The target is a sugar phosphate isomerase from a TACK group archaeon, or possibly one domain of it.

Target sequence: MKVALQLYTVRDKMARDYLSTLRGVRDVGYRAVEFAGHPFGTVEAGELRDVLKRLGLKPVSAHVGFNLIESQPDMVFCYAKEVGLEYIVSEPDVRAIKSLEDCLKVAEKMEAMGGKAREYGLKFGMHNHAIEFEKKIGGDTVYNILVENTSPSLVFFQPDVYWVFYAGYDPCDVIRSLKGRCDLVHLKDMKDEVSKDMVELGQGVIDMRAVIDACNEAGTEWGIVENDRPTMDSIESVRVALEYLKRNFRVE

The binder is a nanobody of 122 residues, and both chains are numbered sequentially, without an antibody numbering scheme.

Starting design: QVQLAESGGGLVQAGGSLRLSCAASGRIFNNYTMGWFRQAPGKERDFVAGIEGWTERTYYADSVKGRFTITRDNYKNTLYLQMDSLKPEDTAVYYCKGGRGPRSTTSKEDVWGQGTLVTVSS

Structure prediction before any mutation:
């Protein structure tokens, strides 16, 4: 399994100077990244591609707004292709899903996005928070309804182990159920079940050995480090997370 | 050039609602983080709400959270602010902004509208 960094983790520094932040991420040992906002979409695609090549950073994926992809798919996918991405990740507004009919309409949109992404040589998939597991329609989670009503060849899923665990579900079971459809997994840890605070990998209660074993069984290509609220300086936080993974697992 | 035009301001009773609109011209609406700011008489311009272009992540000032909702229509290149449960303290000129960050007011790259007045009477 290969390791990438979700750059949202270092957004405080990214907002100030994206070039120095990307260099800092590379200097602590990352060789692959996932975007969430600036510089993705706000810097010219050729310029961003050239920066990434000079730094030796692979642009794996980006999180992009669901409504933007729906309204301007060619703009999004053309930009992503020029930067050199392999994956586009999005998240439908689950708060707006009130019925099975709503779920099926969202699934149809996801299928269309997946078909369109394929025309550009890209893969399209869905990220989750807790609400996808907490909201149920007819006794089934919105998450599972969307999984069961989208084609594995057109739509992948990027489970977030912290948010799955937060919702009261076993991340390992979710990952195994997505065998062949979960090339990307977000690796986040939880300090304890009382506070539910985010904590650097290996310092919390989520069984990362079991998670990574499930990822390997399911065929996950990328373990993506993320922490929305680092407990320390954001660059030091991502360095410690990478060190934990390299020390305890066979990761690239 | 990108230009921004606000509309939908007016006089409303406390507890009422208004919807502000911001029409953007130009090709880069979706590349900008868009937002609403307000300026009460004798005060500095304050952040109200913002929405990122590419991720669609939203941000709200604590004073409006739960009462105001920012949305964008990418087909019409229009930003909206739905204002519910209005209070006299919400009285201000409301400005639409496009730029790189939801809270910044000092970047030369920021684009501002002309403003629309909202008056909330007791």

The site combines helices and loops, and the binder meets it mainly through CDR2. The binder's Trp54 lies against the target's Phe40, Gly41, Val64, Leu68, Met75, Val76 and Tyr79, and makes a backbone-to-backbone hydrogen bond with target Gly65. The binder's Glu56 rests on target Gly65 and Asn67 and hydrogen-bonds to the backbone of Phe66, Asn67 and Leu68. Binder residues Asn30, Thr55, Arg57 and Tyr75 touch target Leu68, Ala36, Tyr8 and Ser71, respectively.

All structures and binding changes here come from computer prediction, not laboratory measurement. Each trial mutates the parent, the best design so far, which at first is the starting design.

Q: Does N31R/T55S/E56G push the predicted affinity up or down?

A: Down, by a long way. The variant has no reliable placement on the target. Glycine at binder position 56 cannot supply the glutamate's hydrogen bonds to the target backbone, a plausible cost, although the three mutations cannot be judged separately.

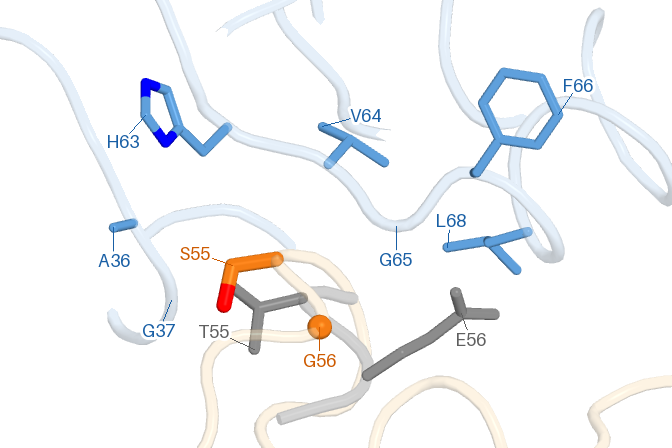
T55S and E56G near target Ala36, Gly65, Phe66 and Leu68, with old side chains gray, new ones orange and target residues blue. In every panel, a dashed line is a polar contact in that particular model; the text goes by what most predictions agree on, which may be fewer bonds.

Q: Which better describes the modelled N31V/G53L/E56Y/R57E variant: a stronger binder than the parent, or a weaker one?

A: A weaker one. The binder's Tyr56 covers target Gly65, Asn67 and Leu68 but loses the backbone hydrogen bonds. Its Glu57 gains a hydrogen bond to target Tyr8, and its Tyr32 one to target His38, apparently without making up the difference.

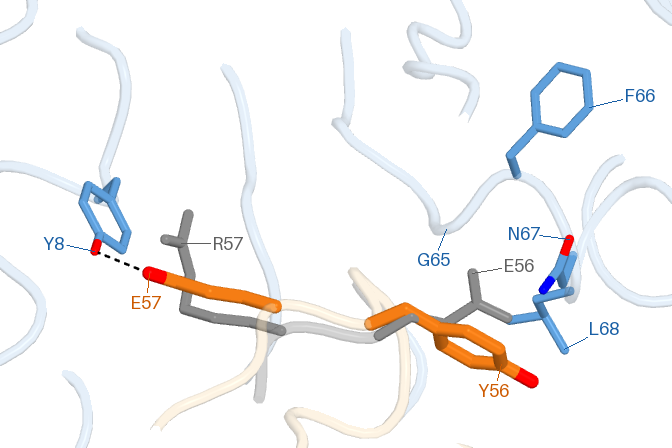
E56Y and R57E beside target Tyr8 and Gly65 through Leu68.

Q: What is the net effect of W54H/T55P/E56M/R57K on predicted binding?

A: A large net loss, with no dependable pose. Four consecutive CDR2 residues change together. Histidine offers less hydrophobic surface than tryptophan, methionine lacks glutamate's carboxylate, and proline restricts the backbone, so any of these could contribute.

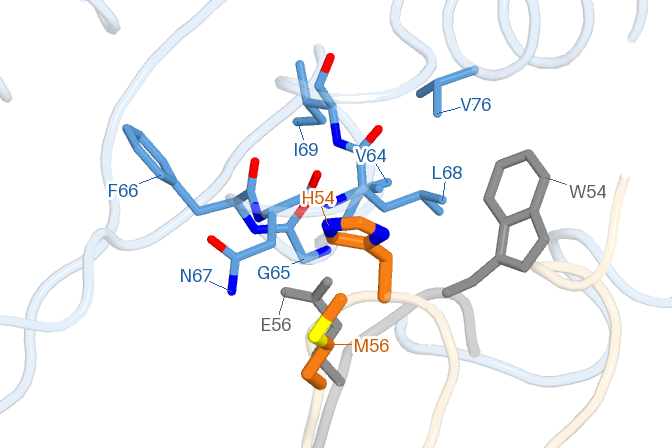
W54H and E56M, laid onto the parent's pose, near target Val64 through Ile69 and Val76.

Q: Is N30F/W54F/E56D/R57I expected to weaken or strengthen association with the target?

A: To weaken it greatly. The binder's position becomes uncertain. Phenylalanine and aspartate look like conservative replacements, but both are smaller than the originals and may fall short of the target surfaces that binder Trp54 and Glu56 reach.

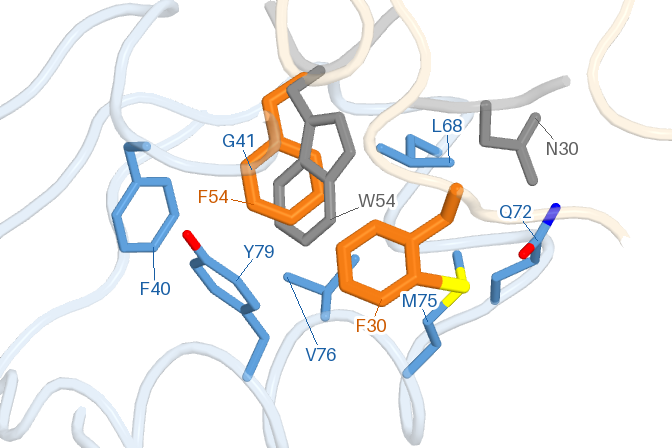
W54F and N30F with target Phe40, Leu68, Met75, Val76 and Tyr79.

Q: What's the likely effect of N31D/W54Y/E56R/R100K?

A: Likely a severe loss in binding, and no clear arrangement emerges. Tyrosine brings a polar hydroxyl to a largely hydrophobic patch of the target. Arginine at binder position 56 donates hydrogen bonds, whereas the glutamate presumably accepts them from the target's backbone amides.

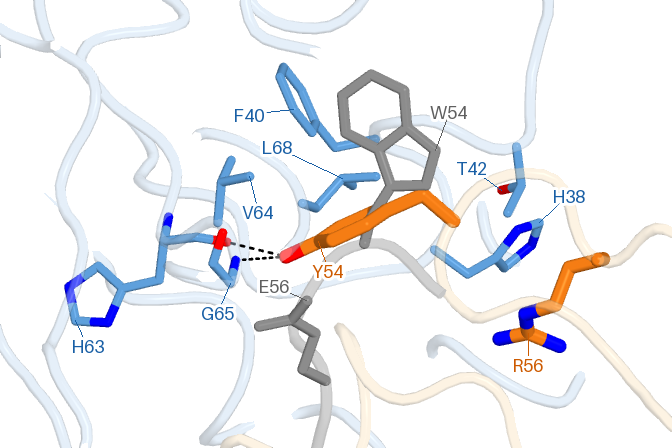
W54Y and E56R near target His38, Phe40, Val64, Gly65 and Leu68.

Q: How does G53Q/T55I/E56D/R57L fare against the parent in the prediction?

A: About equally, in a shifted pose. The binder's Asp56 has no steady contact, its Trp54 leaves target Val64, and its Tyr75 leaves target Ser71. In exchange, binder Ile55 adds target His63, Leu57 adds target Ala36, Glu52 hydrogen-bonds to the backbone of target His38, and Tyr59 meets target Arg11. New contacts can apparently offset the loss of Glu56.

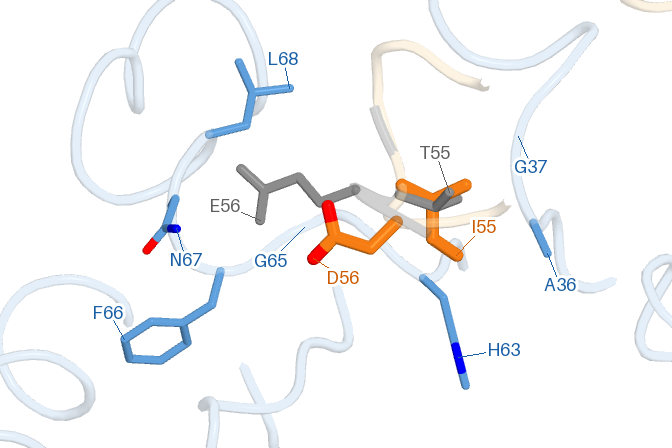
T55I and E56D near target Ala36, His63 and Gly65 through Leu68.

Q: Would you expect N31K/G53K/T55R/R100T to move the computed affinity up or down?

A: Down. Yet the binder's Lys53 now rests on target Leu68, which glycine only grazed, and its Arg55 reaches target Tyr8 while keeping Ala36. The contacts do not explain the decline.

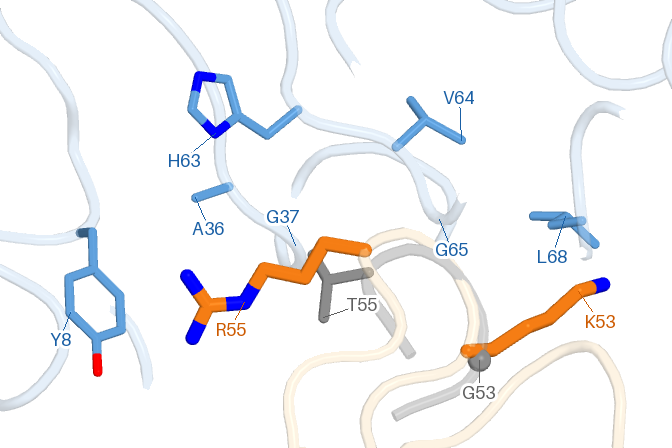
T55R and G53K with target Tyr8, Ala36, Gly65 and Leu68.

Q: Is N30Q/W54Y/R100E predicted to be a stronger binder than the parent, or a weaker one?

A: A much weaker one, lacking a trustworthy pose. The binder keeps Glu56 this time, which points suspicion at the loss of Trp54 and its broad double ring. The other two mutations could still share responsibility.

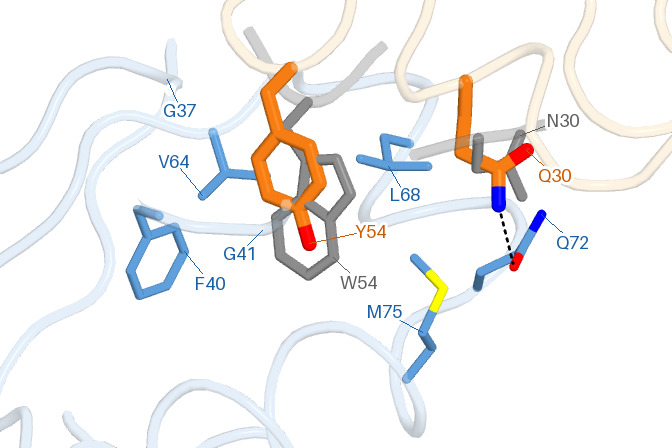
W54Y and N30Q near target Phe40, Val64, Leu68, Gln72 and Met75.

Q: What net change in modelled binding follows N31F/G53L/T55S/R57S?

A: Essentially none. The binder's Ser57 lets go of target Tyr8, and its Trp54 loses target Val64. Meanwhile binder Ser55 keeps target Ala36 and adds a backbone-to-backbone hydrogen bond with Gly65, and binder Tyr32 settles against target His38 and Thr42. Arg57 therefore seems replaceable.

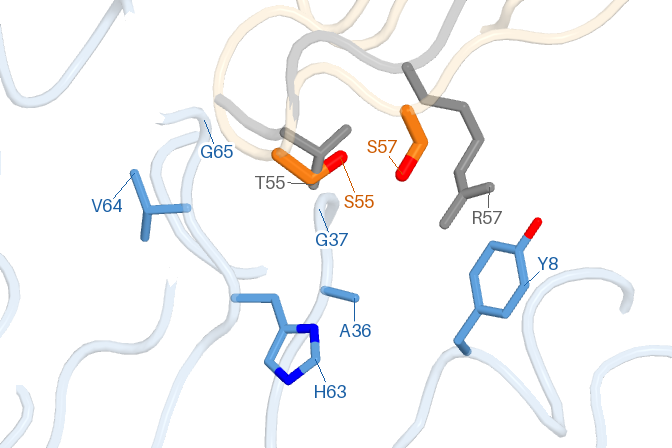
T55S and R57S near target Tyr8, Ala36, Val64 and Gly65.

Q: Does N30F/T55S/E56G/R57I weaken or strengthen the predicted association?

A: It weakens it. The binder's Phe30 spreads from target Leu68 to Gln72 and Met75, Ile57 covers target Tyr8 and Ala36, and Pro102 meets target Ala15. But binder Gly56 holds nothing steadily, and Trp54 loses target Val64. The extra packing seems an inadequate substitute for the glutamate's hydrogen bonds.

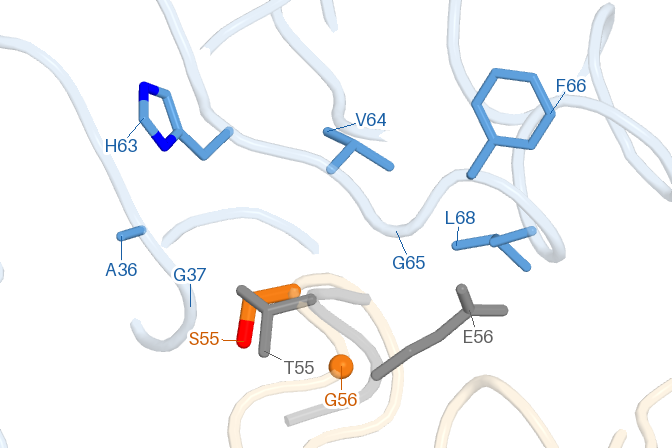
T55S and E56G beside target Ala36, Val64, Gly65, Phe66 and Leu68.

Q: What is N31D/E56R/R57S likely to do?

A: It is predicted to reduce binding sharply, leaving the pose unresolved even with binder Trp54 present. Ser57 was tolerated earlier, so suspicion falls on the two charge changes. Arginine seems poorly suited to the target backbone that Glu56 binds, though Asp31 may also matter.

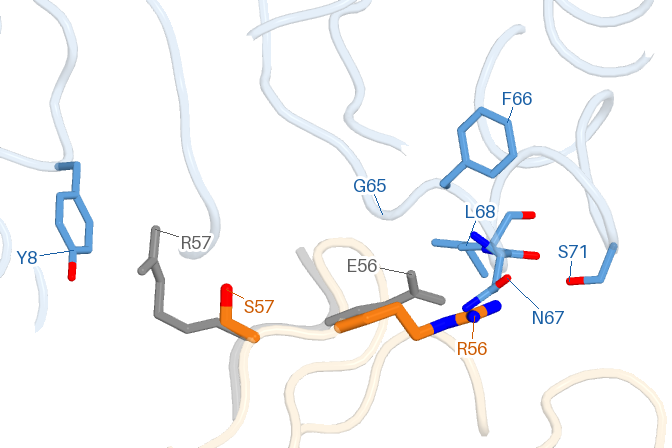
E56R and R57S, laid onto the parent's pose, near target Tyr8 and Gly65 through Leu68.

Q: How is N31V/W54G/E56R expected to fare against the parent?

A: Far worse. No convincing complex forms in the model. Glycine removes the whole side chain that lay among target Phe40, Val64 and Leu68, while the binder's neighboring carboxylate also disappears, so two probable anchors go at once.

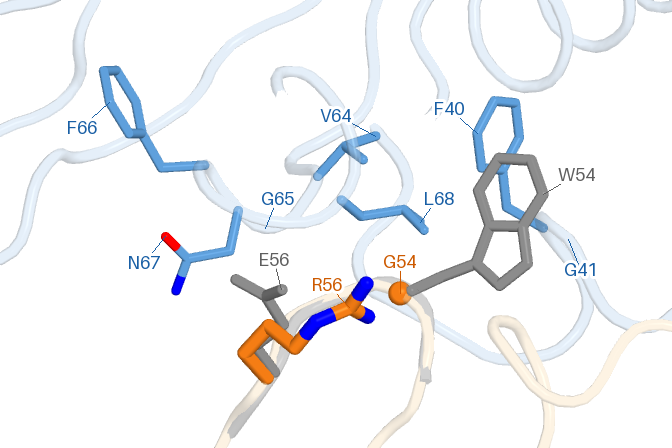
W54G and E56R, laid onto the parent's pose, near target Phe40 and Val64 through Leu68.

Q: In your view, does N30D/T55P/R100F send the predicted affinity up or down?

A: Steeply down, with no secure placement, although binder Trp54 and Glu56 both remain. Proline between them may distort the loop that presents them. Alternatively, binder Asp30 may sit badly against the hydrophobic target Leu68, and Phe100 cannot be excluded.

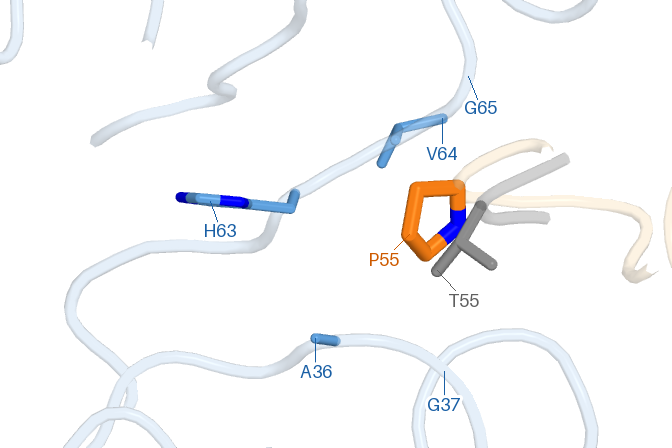
T55P, laid onto the parent's pose, near target Ala36, Gly37, His63 and Gly65.

Q: Is the modelled G53D/T55I/E56N/R100S variant stronger or weaker than the parent?

A: Much weaker, and its pose is indeterminate. Binder Ile55 appeared earlier without a net penalty. Asn56 is shorter than glutamate and uncharged, and Asp53 puts a charge near target Leu68; either might hurt, as might the loss of binder Arg100.

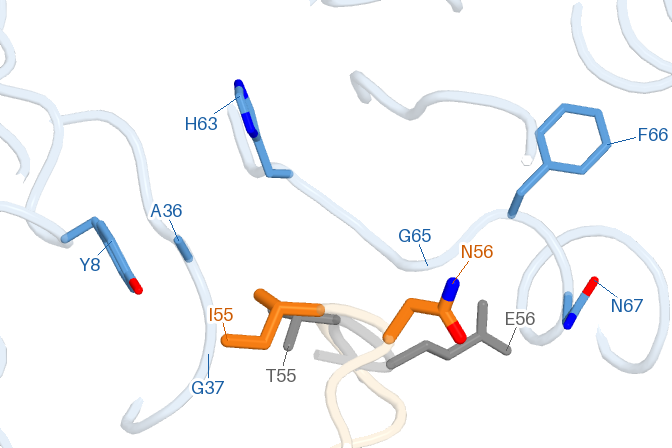
T55I and E56N near target Ala36, His63, Gly65, Phe66 and Asn67.

Q: What is the net effect of N30H/N31R/R57M/R100H on computed binding?

A: A net gain, and this variant becomes the parent. The binder's His30 touches target Met75 as well as Leu68. Its Arg31 hydrogen-bonds to the backbone of target Thr42, which asparagine only brushed. Binder Met57 keeps target Tyr8, His100 just grazes target Thr42, and Glu56 adds packing against target Leu68. The gain plausibly comes from contacts added around an intact core, but no single mutation can claim it.

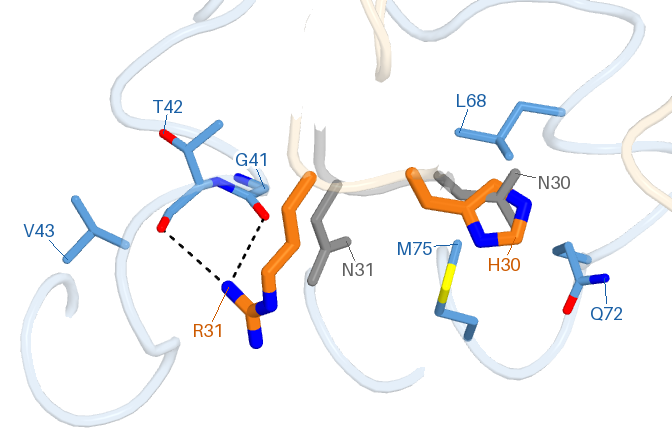
N30H and N31R near target Gly41, Thr42, Leu68 and Met75.

Q: Does H100R/G101R/S107E weaken or strengthen the modelled association?

A: It strengthens it, and all three mutations carry forward into a new parent. The binder's restored Arg100 lies against target His38 and hydrogen-bonds to it. Binder Arg101 only skims target Ala15 and Arg16, Glu107 has no steady contact, and Glu56 gives up its added packing on target Leu68. The His38 contact may explain the gain, but the starting design's Arg100 hardly reached that residue, so its surroundings probably matter.

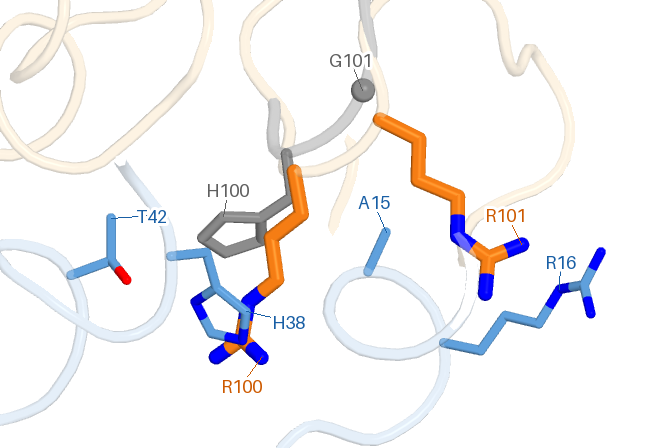
H100R and G101R with target Ala15, Arg16, His38 and Thr42.

Q: What's the likely effect of W54I/T55K/R100Y/R101L?

A: Likely a large loss in binding, with no credible pose, so the parent stands. Isoleucine is hydrophobic but cannot match the flat expanse of binder Trp54. The arginine that engaged target His38 goes too, so the causes cannot be separated.

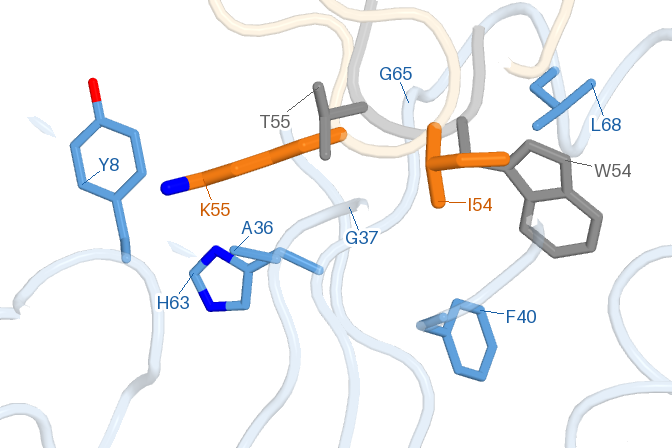
W54I and T55K near target Tyr8, Ala36, Phe40, Gly65 and Leu68.

The best design overall differs from the start by N30H/N31R/R57M/G101R/S107E. It is predicted to bind better, with moderate confidence in its interface.

Final design: QVQLAESGGGLVQAGGSLRLSCAASGRIFHRYTMGWFRQAPGKERDFVAGIEGWTEMTYYADSVKGRFTITRDNYKNTLYLQMDSLKPEDTAVYYCKGGRRPRSTTEKEDVWGQGTLVTVSS

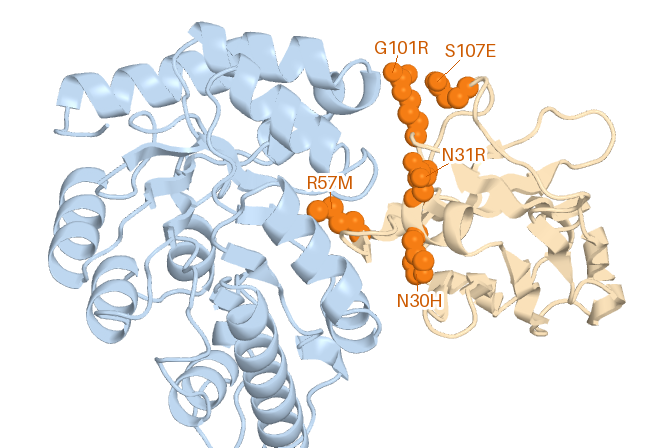
The whole final complex, with the target pale blue, the binder pale orange and side chains that differ from the start as orange spheres.

The predictions favor, above all, tryptophan at binder position 54, spread across the target's hydrophobic patch of Phe40, Val64, Leu68, Met75, Val76 and Tyr79, with its backbone bonded to Gly65. Every variant replacing it fares far worse, even with another aromatic, though each carries other mutations. They also favor glutamate at binder position 56, facing the target backbone from Phe66 to Leu68. Only one variant without it holds level, an aspartate variant in a shifted pose.

Around that core, the favored binder has threonine at 55 against target Ala36, with serine or isoleucine sometimes tolerated, and methionine at the more permissive position 57 against target Tyr8. Its His30 rests on target Leu68, its Arg100 hydrogen-bonds to target His38, and its framework Asn74 and Tyr75 meet target Ser71. Binder Arg31, Arg101 and Glu107 make no firm contact in the final model, so their value is uncertain.

On the evidence of these combined mutations, the predictions argue against shrinking binder Trp54, placing proline at 55 or arginine at 56, and introducing aspartate at 30, 31 or 53. They favor adding contacts at the rim while leaving Trp54 and Glu56 undisturbed.